# Editing a minibinder against DinB

A tryptophan sits on a loop at this site on damage-inducible protein DinB from Cytophagales. The site also includes several histidines, a hydrophobic patch and a serine-bearing stretch of strand and loop.

The target, possibly one domain of the full protein: MEKLFEFNFELNNTFCDFTVRNSCYDNKIRLLLSHIINAQEIWISRIQNEKASLEIWEELSPGSLKEYNEIHLKKFIDIISSRDHDEIISYNSLSGKSYTTSVRDILTHVAFHGIHHRAQVAQLLSEKSIKPPPSDYIYYIRESKTN

The starting 94-residue minibinder: SKMTLRELFKQAALEVADEELDGDYFPKDDGGPLTVDDLLILSQLSKIAKNSEDDEEFMKSFMANKAENGQSPAYQRIMGMIGRRMLRALKAAQ

The two are predicted to dock like this:
């Protein structure tokens, strides 16, 4: 699971840098990439029973996005290594509904949520005739084998 | 106590955001995942409800957003989702 979250971290940074370099870190792409980070903050805060520092629709500068992404990777690695993955987390949704979910299922959801929204960014880039960065997990895994 | 229009709208928009964040399903919603256009509208309407100080300011900002976006399929979809949740909340309060 650590490799999955290293992948998530690297791809978030890659998409941020790529869209800035191509001058298309704009309304839709900014919203989507910010939302990935906002969701990570909210889910970490639910696991840790703390108040989130970001709101779900907060729009982030590229610098802030990357800063939070790095903080989140450290927190995810700590959660993965120190928490029982079958531990049940109790939390309230944004609207105040009560739920219980395992640490394993929360972490899995966060990774899929990130992949889902990066795919939307890739589609927006393709519509602009910009070839998206390679973003498949299996490609990332093959590249990590170089050492 | 009774919720104002702005507060009712804000709560319903948070419930729609719950579905995006948590993957929940509302029975009368028949679409798949929210599109990028849907998310843009939802974020705009959510911010209007959150950032407005009262119903008068909310309605002014809401009507401006509707004038710009009101004919789009995304706007219609998101307003349908919000409206259904507002209606449910009003029925529960009776």
């Amino acid at each position: 699971m650590e490799k999955l979250f290293e992948f998530n971290f690297e791809l978030n940074n890659t998409f941020c840098d790529f869209t800035v370099r191509n001058s298309c870190y704009d309304n839709k792409i900014r919203l989507l990439l910010s939302h990935i980070i906002n969701a990570q903050e909210i889910w970490i805060s639910r696991i840790q029973n703390e108040k989130a520092s970001l709101e779900i629709w907060e729009e982030l500068s590229p610098g802030s996005l990357k800063e939070y992404n790095e903080i989140h990777l450290k927190k995810f690695i700590d959660i993965i290594s120190s928490r029982d993955h079958d531990e049940i987390i109790s939390y309230n949704s944004l609207s105040g509904k009560s739920y219980t979910t395992s640490v394993r299922d929360i972490l899995t959801h966060v990774a899929f949520h990130g992949i889902h929204h990066r795919a939307q960014v890739a589609q927006l880039l393709s519509e602009k005739s910009i070839k998206p960065p390679p973003s498949d997990y299996i490609y990332y895994i093959r590249e990590s084998k170089t050492n | 106590s009774k919720m104002t229009l702005r507060e009712l709208f804000k709560q319903a928009a948070l419930e729609v955001a719950d579905e995006e964040l948590d993957g929940d399903y509302f029975p009368k919603d028949d679409g798949g995942p929210l599109t990028v256009d849907d998310l843009l509208i939802l974020s705009q309407l959510s911010k209007i409800a959150k950032n407005s100080e009262d119903d008068e300011e909310f309605m002014k900002s809401f009507m401006a957003n509707k004038a710009e976006n009101g004919q789009s399929p995304a706007y219609q979809r998101i307003m349908g989702m919000i409206g259904r949740r507002m209606l449910r909340a009003l029925k529960a309060a009776q």

All structures here are computed, and each statement about binding comes from a prediction of interface quality, not from a measurement.

At the start, binder helix 1 runs past the target's S93 to S95 and sets L21 against target A39, I42, I56 and L94. Helix 2 lies along the target's K28, L31 and that tryptophan, W57. Each design is made from and compared with the template, the best design so far, and edits carry forward only when they improve on it.

## Q11N + F26H

Q11N + F26H is predicted to boost binding, and becomes the template. The shorter N11 gives up a hydrogen bond to the backbone of target S95, while H26, in a loop, only grazes target K97. These contacts do not explain the gain.

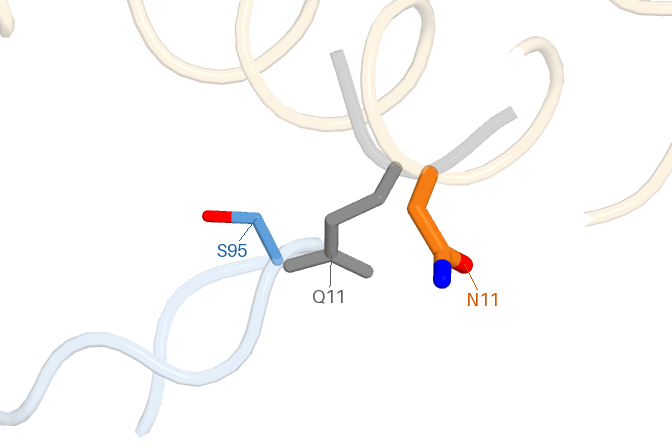
Q11N beside target S95, with the old side chain gray, the new one orange and target residues blue. These views use one predicted model apiece and draw its polar contacts as dashes; the text goes by what most predictions agree on, which may be fewer bonds.

## L21F + K50M

With L21F + K50M, predicted binding is reduced. F21 keeps leucine's hydrophobic partners and also reaches target R46. M50 still rests on target E55 but cannot form lysine's salt bridge. Either the bulkier ring or the missing charge could be responsible.

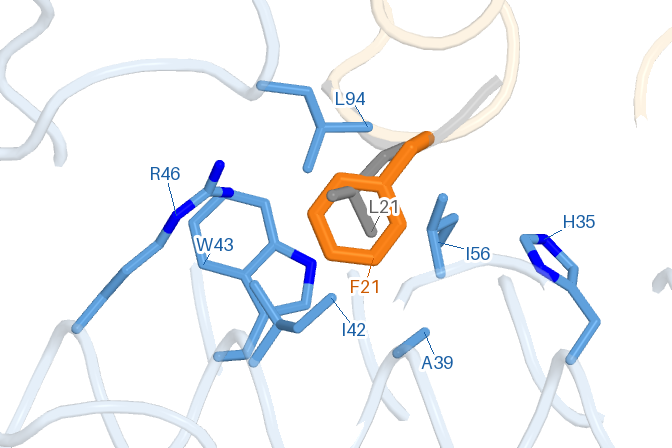
L21F among target A39, I42, W43, R46, I56 and L94.

## D18Y + E20D + L42V

D18Y + E20D + L42V is predicted to impair binding severely. Y18 trades hydrogen bonds along target S93 to S95 for packing on I56 and L94. D20 loses the target histidines H35, H113 and H117, and V42 no longer reaches target W57. Several attachments go at once, so none can be singled out.

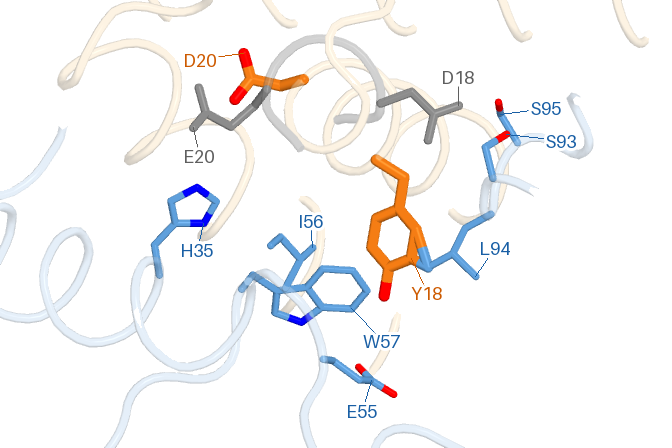
D18Y and E20D with target H35, I56 and S93 to S95.

## L14F + D18L + K47L

L14F + D18L + K47L is expected to be a much weaker binder. F14 shifts from target L94 and S95 to I56 and W57. L18 cannot hydrogen-bond through its side chain, and L47 loses both the bond to target W57's backbone and the salt bridge with target E59. Hydrophobic packing seems a poor substitute for these polar links.

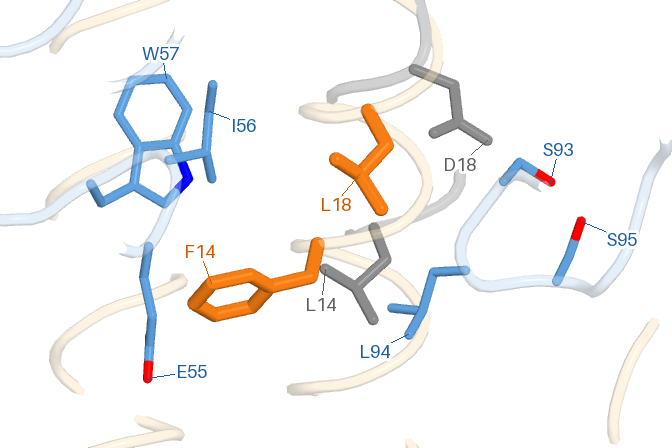
D18L and L14F near target I56, W57 and S93 to S95.

## A17E + L40V + K47D

A17E + L40V + K47D is predicted to diminish binding. E17 gains a hydrogen bond to target W57, but the smaller V40 scarcely meets target K28 and L31. D47 reverses the charge that paired with target E59 and nearly leaves W57. The losses on helix 2 probably outweigh the new bond.

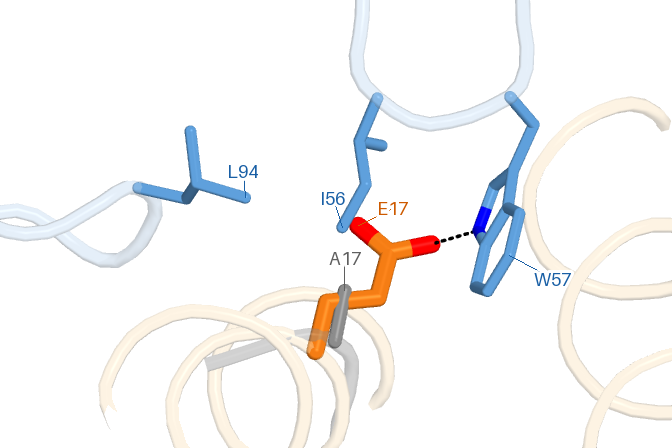
A17E beside target I56, W57 and L94.

## L21V + D24N

Predicted binding is reduced by L21V + D24N. V21 leaves the hydrophobic pocket that leucine filled and merely brushes target H35. The neutral N24 loses a salt bridge with target K97 and a hydrogen bond to target Y99. Binder E20 also loses two histidine partners, suggesting that this region has shifted.

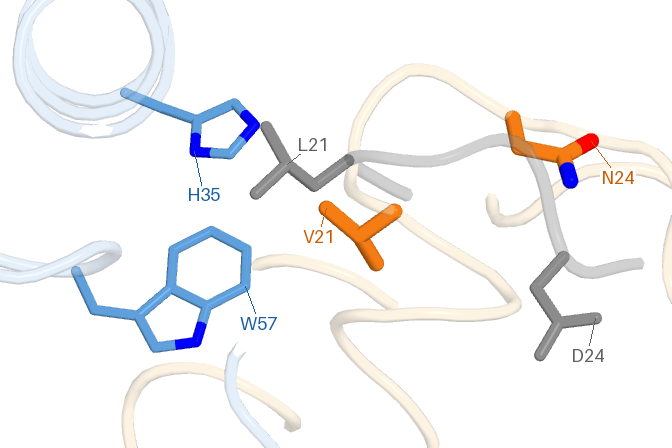
L21V and D24N with target H35 and W57, the old binder overlaid on the new pose.

## E20L + L40F + S43D

E20L + L40F + S43D is predicted to diminish binding sharply. L20 offers the target histidines no hydrogen-bond partner and loses contact. F40 extends its packing to target N27, while D43 brings a negative charge close to target E59. Lost bonds and charge repulsion are both plausible costs.

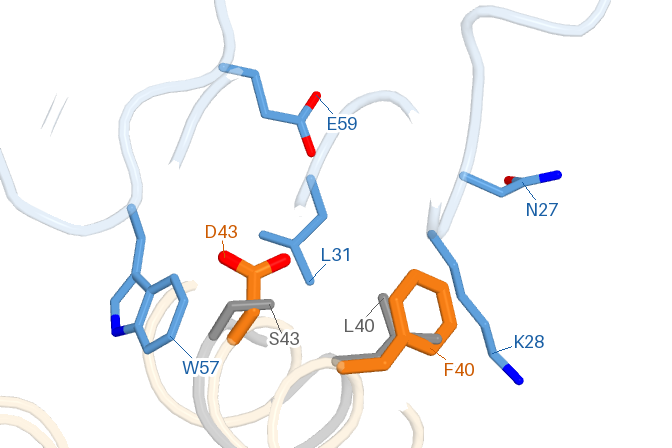
L40F and S43D with target N27, K28, L31, W57 and E59.

## L14Y + D18M + L39F + L42I

A far weaker binder is expected from L14Y + D18M + L39F + L42I. Y14 reaches target I56, F39 settles against target L31, L32, H35 and W57, and I42 stays on W57. However, M18 drops the hydrogen bonds to target S93 to S95, and binder K47 leaves W57. The added packing apparently cannot compensate.

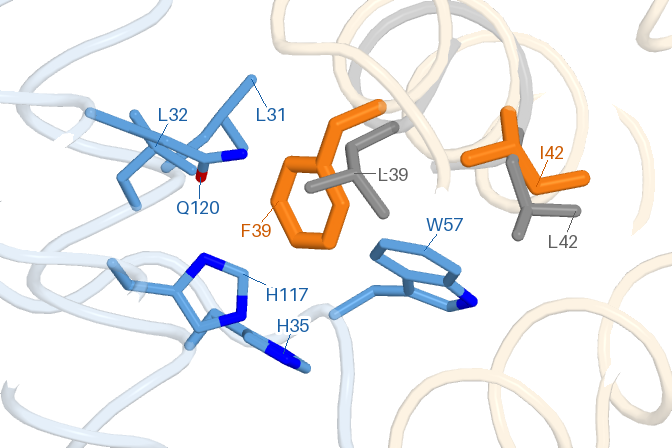
L39F and L42I near target L31, L32, H35 and W57.

## D22R + S72T + L90I

D22R + S72T + L90I is predicted to improve binding, and all three edits enter the template. D22 paired with target R46; R22 instead lays its long side chain against target W43 and Y99 and hydrogen-bonds to Y99. Binder D18 takes over the salt bridge with R46. Neither T72 nor I90 holds a target contact, so R22 is the likeliest contributor, though it is not tested alone.

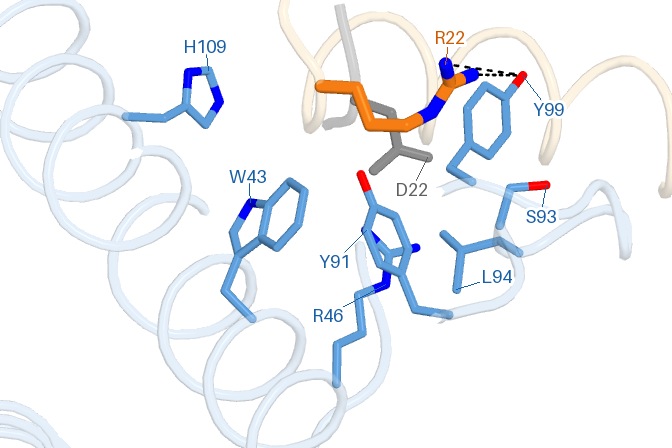
D22R among target W43, R46, Y91 and Y99.

## E20D + R22M

For E20D + R22M, predicted binding is reduced. This time D20 keeps all the histidine hydrogen bonds, though not the packing on target H35. M22 packs broadly on the target's aromatic residues but loses the bond to Y99, and binder D18 parts from target R46. Position 22 may benefit from a polar tip as well as length.

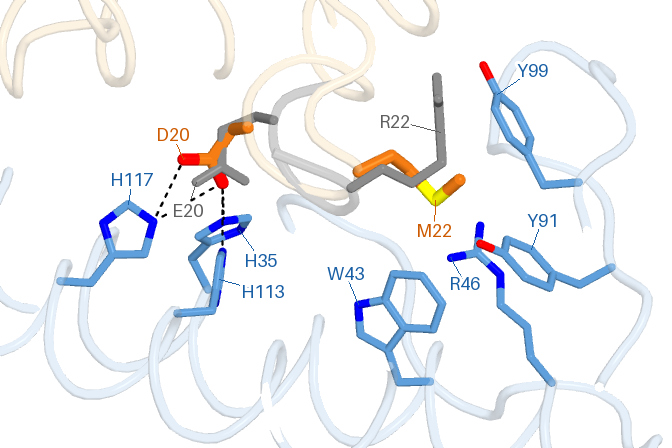
R22M and E20D with target H35, W43, Y91, Y99, H113 and H117.

## G23F + L42M + S43Y

G23F + L42M + S43Y is predicted to impair binding greatly. The template has G23 just beside target H109, with L42 and S43 on target W57. The edited binder cannot be placed reliably, so its contacts are unknown. Aromatic rings replacing two small residues may crowd the interface.

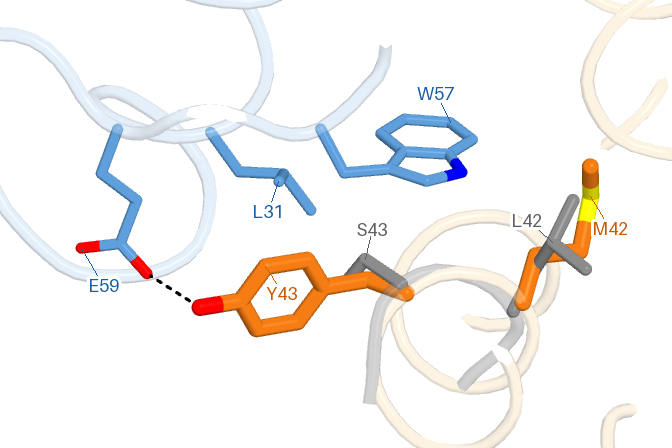
S43Y and L42M with target L31, W57 and E59.

## A17L + L21H + D24F + K50R

Predicted binding is greatly reduced with A17L + L21H + D24F + K50R. L17 widens its packing to target I56 and L94, R50 preserves the salt bridge with target E55, and F24 loses an already marginal contact. H21 abandons the pocket altogether, perhaps because its polar ring suits the hydrophobic lining poorly.

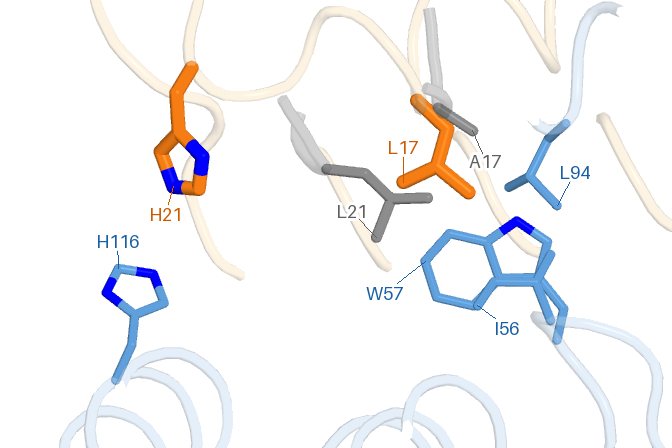
L21H and A17L with target I56, W57, L94 and H116, the old binder overlaid on the new pose.

## E15D + L40F + L42M

E15D + L40F + L42M is expected to be a weaker binder. D15 keeps the salt bridge with target K97 and adds a bond to target S95, F40 again reaches target N27, and M42 stays on target W57. Binder D18 loses its bond to the backbone of target L94, but otherwise the contacts offer little explanation.

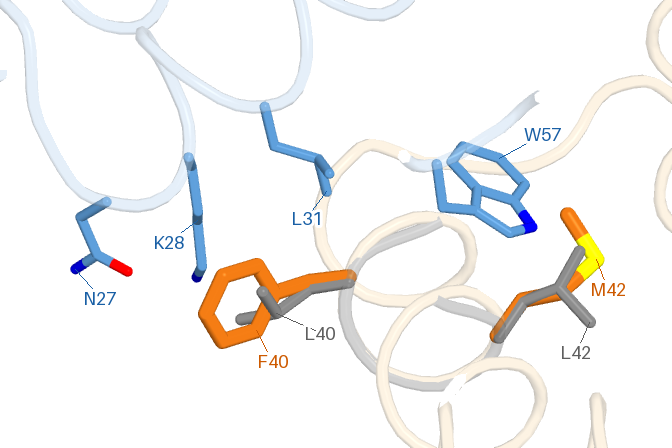
L40F and L42M against target N27, K28, L31 and W57.

## D18N + P33S

D18N + P33S is predicted to diminish binding substantially. N18 keeps aspartate's shape and partners, but its salt bridge with target R46 becomes a neutral hydrogen bond. S33 loses a faint contact with target H116. The charge at 18 probably matters, although removing proline could also loosen the binder's loop.

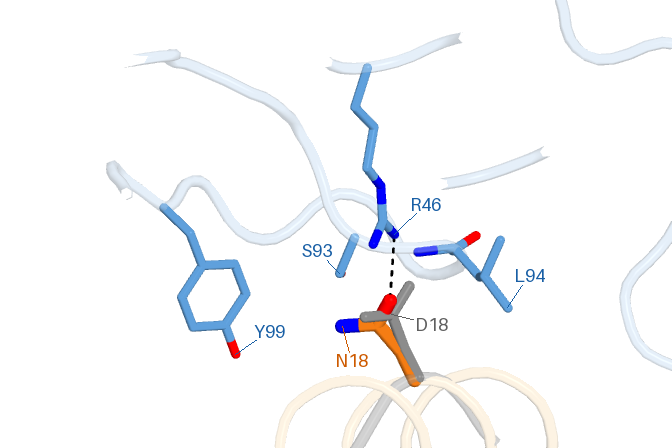
D18N beside target R46, S93 and L94.

## D18F + L21E + L39F

With D18F + L21E + L39F, predicted binding is heavily reduced. F18 packs on target I56 and L94 but forfeits its polar links. E21 picks up target R46, at the likely cost of placing a charge in a hydrophobic pocket. F39 presses on target H35, W57 and H117, while binder E20 loses its bonds to target H113 and H117.

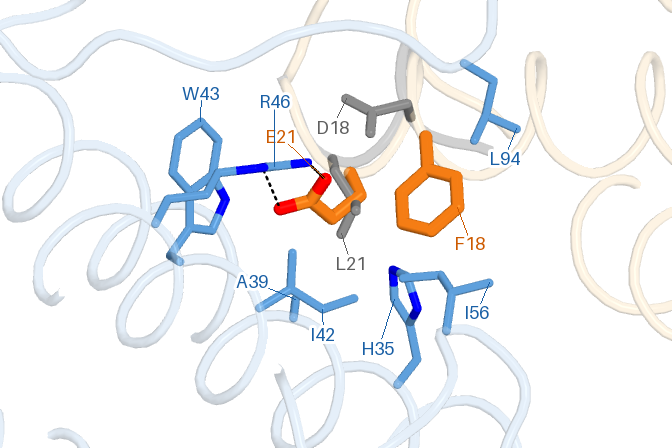
L21E and D18F among target A39, I42, W43, R46, I56 and L94.

## L14K + D37S

L14K + D37S is predicted to impair binding markedly. K14 all but loses leucine's packing on target L94, and the short, neutral S37 cannot form a salt bridge with target K28. Each helix thus loses a hold, and their shares of the effect are unresolved.

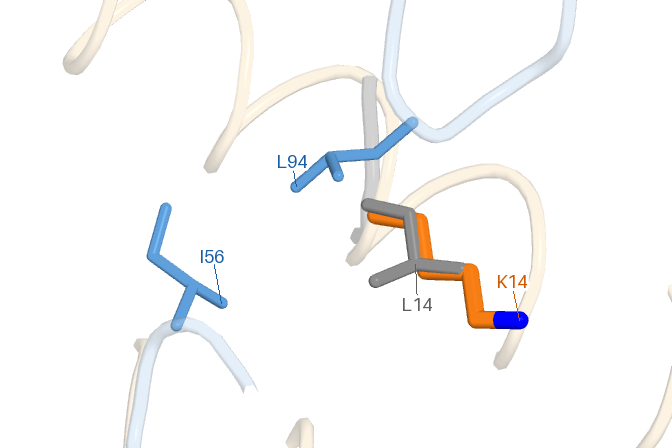
L14K near target I56 and L94.

## D18E + E20K

D18E + E20K is expected to give a weaker binder. E18 reproduces aspartate's contacts, including the bridge to target R46. K20 reverses the charge facing the target histidines and keeps only H117, making it the more likely cause.

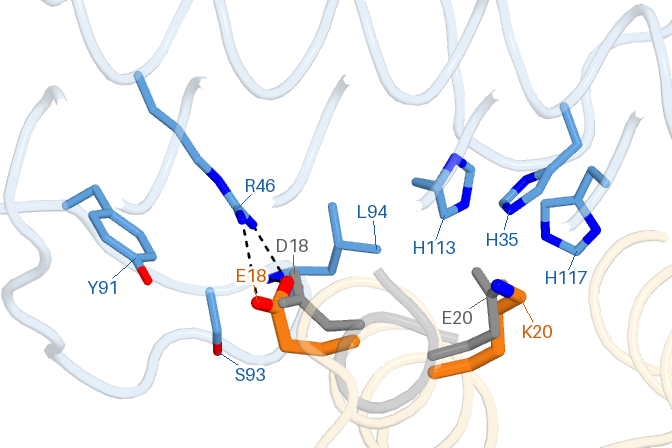
D18E and E20K with target H35, R46, S93, L94, H113 and H117.

## D18E + E19M + Q71K + Y75F

Predicted binding is improved by D18E + E19M + Q71K + Y75F, and these edits are kept. E18 retains its links to target R46 and the L94 backbone, while the other edited residues make no lasting target contact. Binder L21 and L39 gain packing on target W43 and W57, respectively, and binder R22 switches its hydrogen bond from target Y99 to Y91. The gain may reflect this resettling, with no single edit isolated.

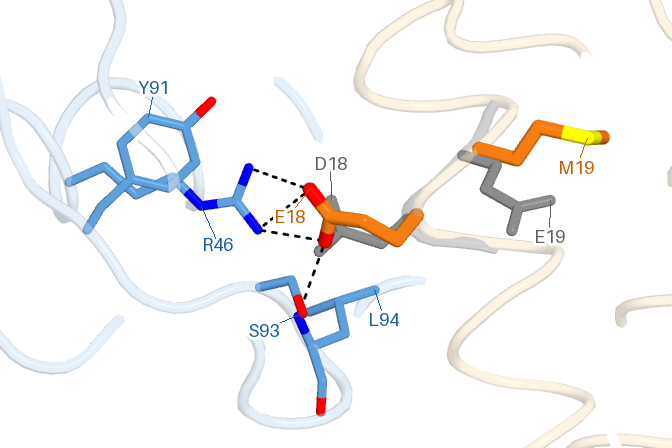
D18E and E19M with target R46, Y91, S93 and L94.

## The resulting design

The best design carries Q11N + D18E + E19M + D22R + F26H + Q71K + S72T + Y75F + L90I. It is predicted to bind far better than the start, with a confidently modelled interface.

Its sequence: SKMTLRELFKNAALEVAEMELRGDYHPKDDGGPLTVDDLLILSQLSKIAKNSEDDEEFMKSFMANKAENGKTPAFQRIMGMIGRRMLRAIKAAQ

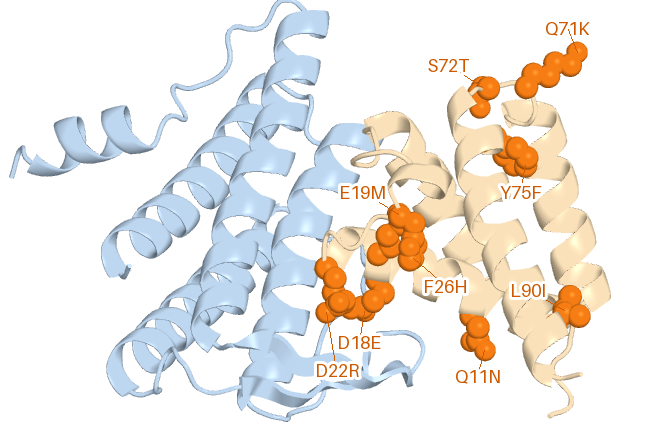
The whole complex, with the target pale blue, the binder pale orange and side chains that differ from the start as orange spheres.

## What this target wants

Since edits come in groups, these preferences are inferences. On helix 1, the predictions favor aspartate or glutamate at 18, facing target R46 and the L94 backbone, and glutamate at 20 for the target histidines. They favor leucine at 21 in the hydrophobic pocket, leucine at 14 against target L94, and a long side chain with a polar tip, arginine, at 22 against target W43 and the nearby tyrosines.

On helix 2, they favor leucine at 40 against target K28 and L31, and leucine at 42 with a small residue at 43 beside target W57. Complementary charges flank this packing: binder D37, K47 and K50 pair with target K28, E59 and E55, respectively.

The predictions disfavor removing the charge at 18, replacing E20 or L21, putting acids near target E59, and trading polar links for hydrophobic bulk.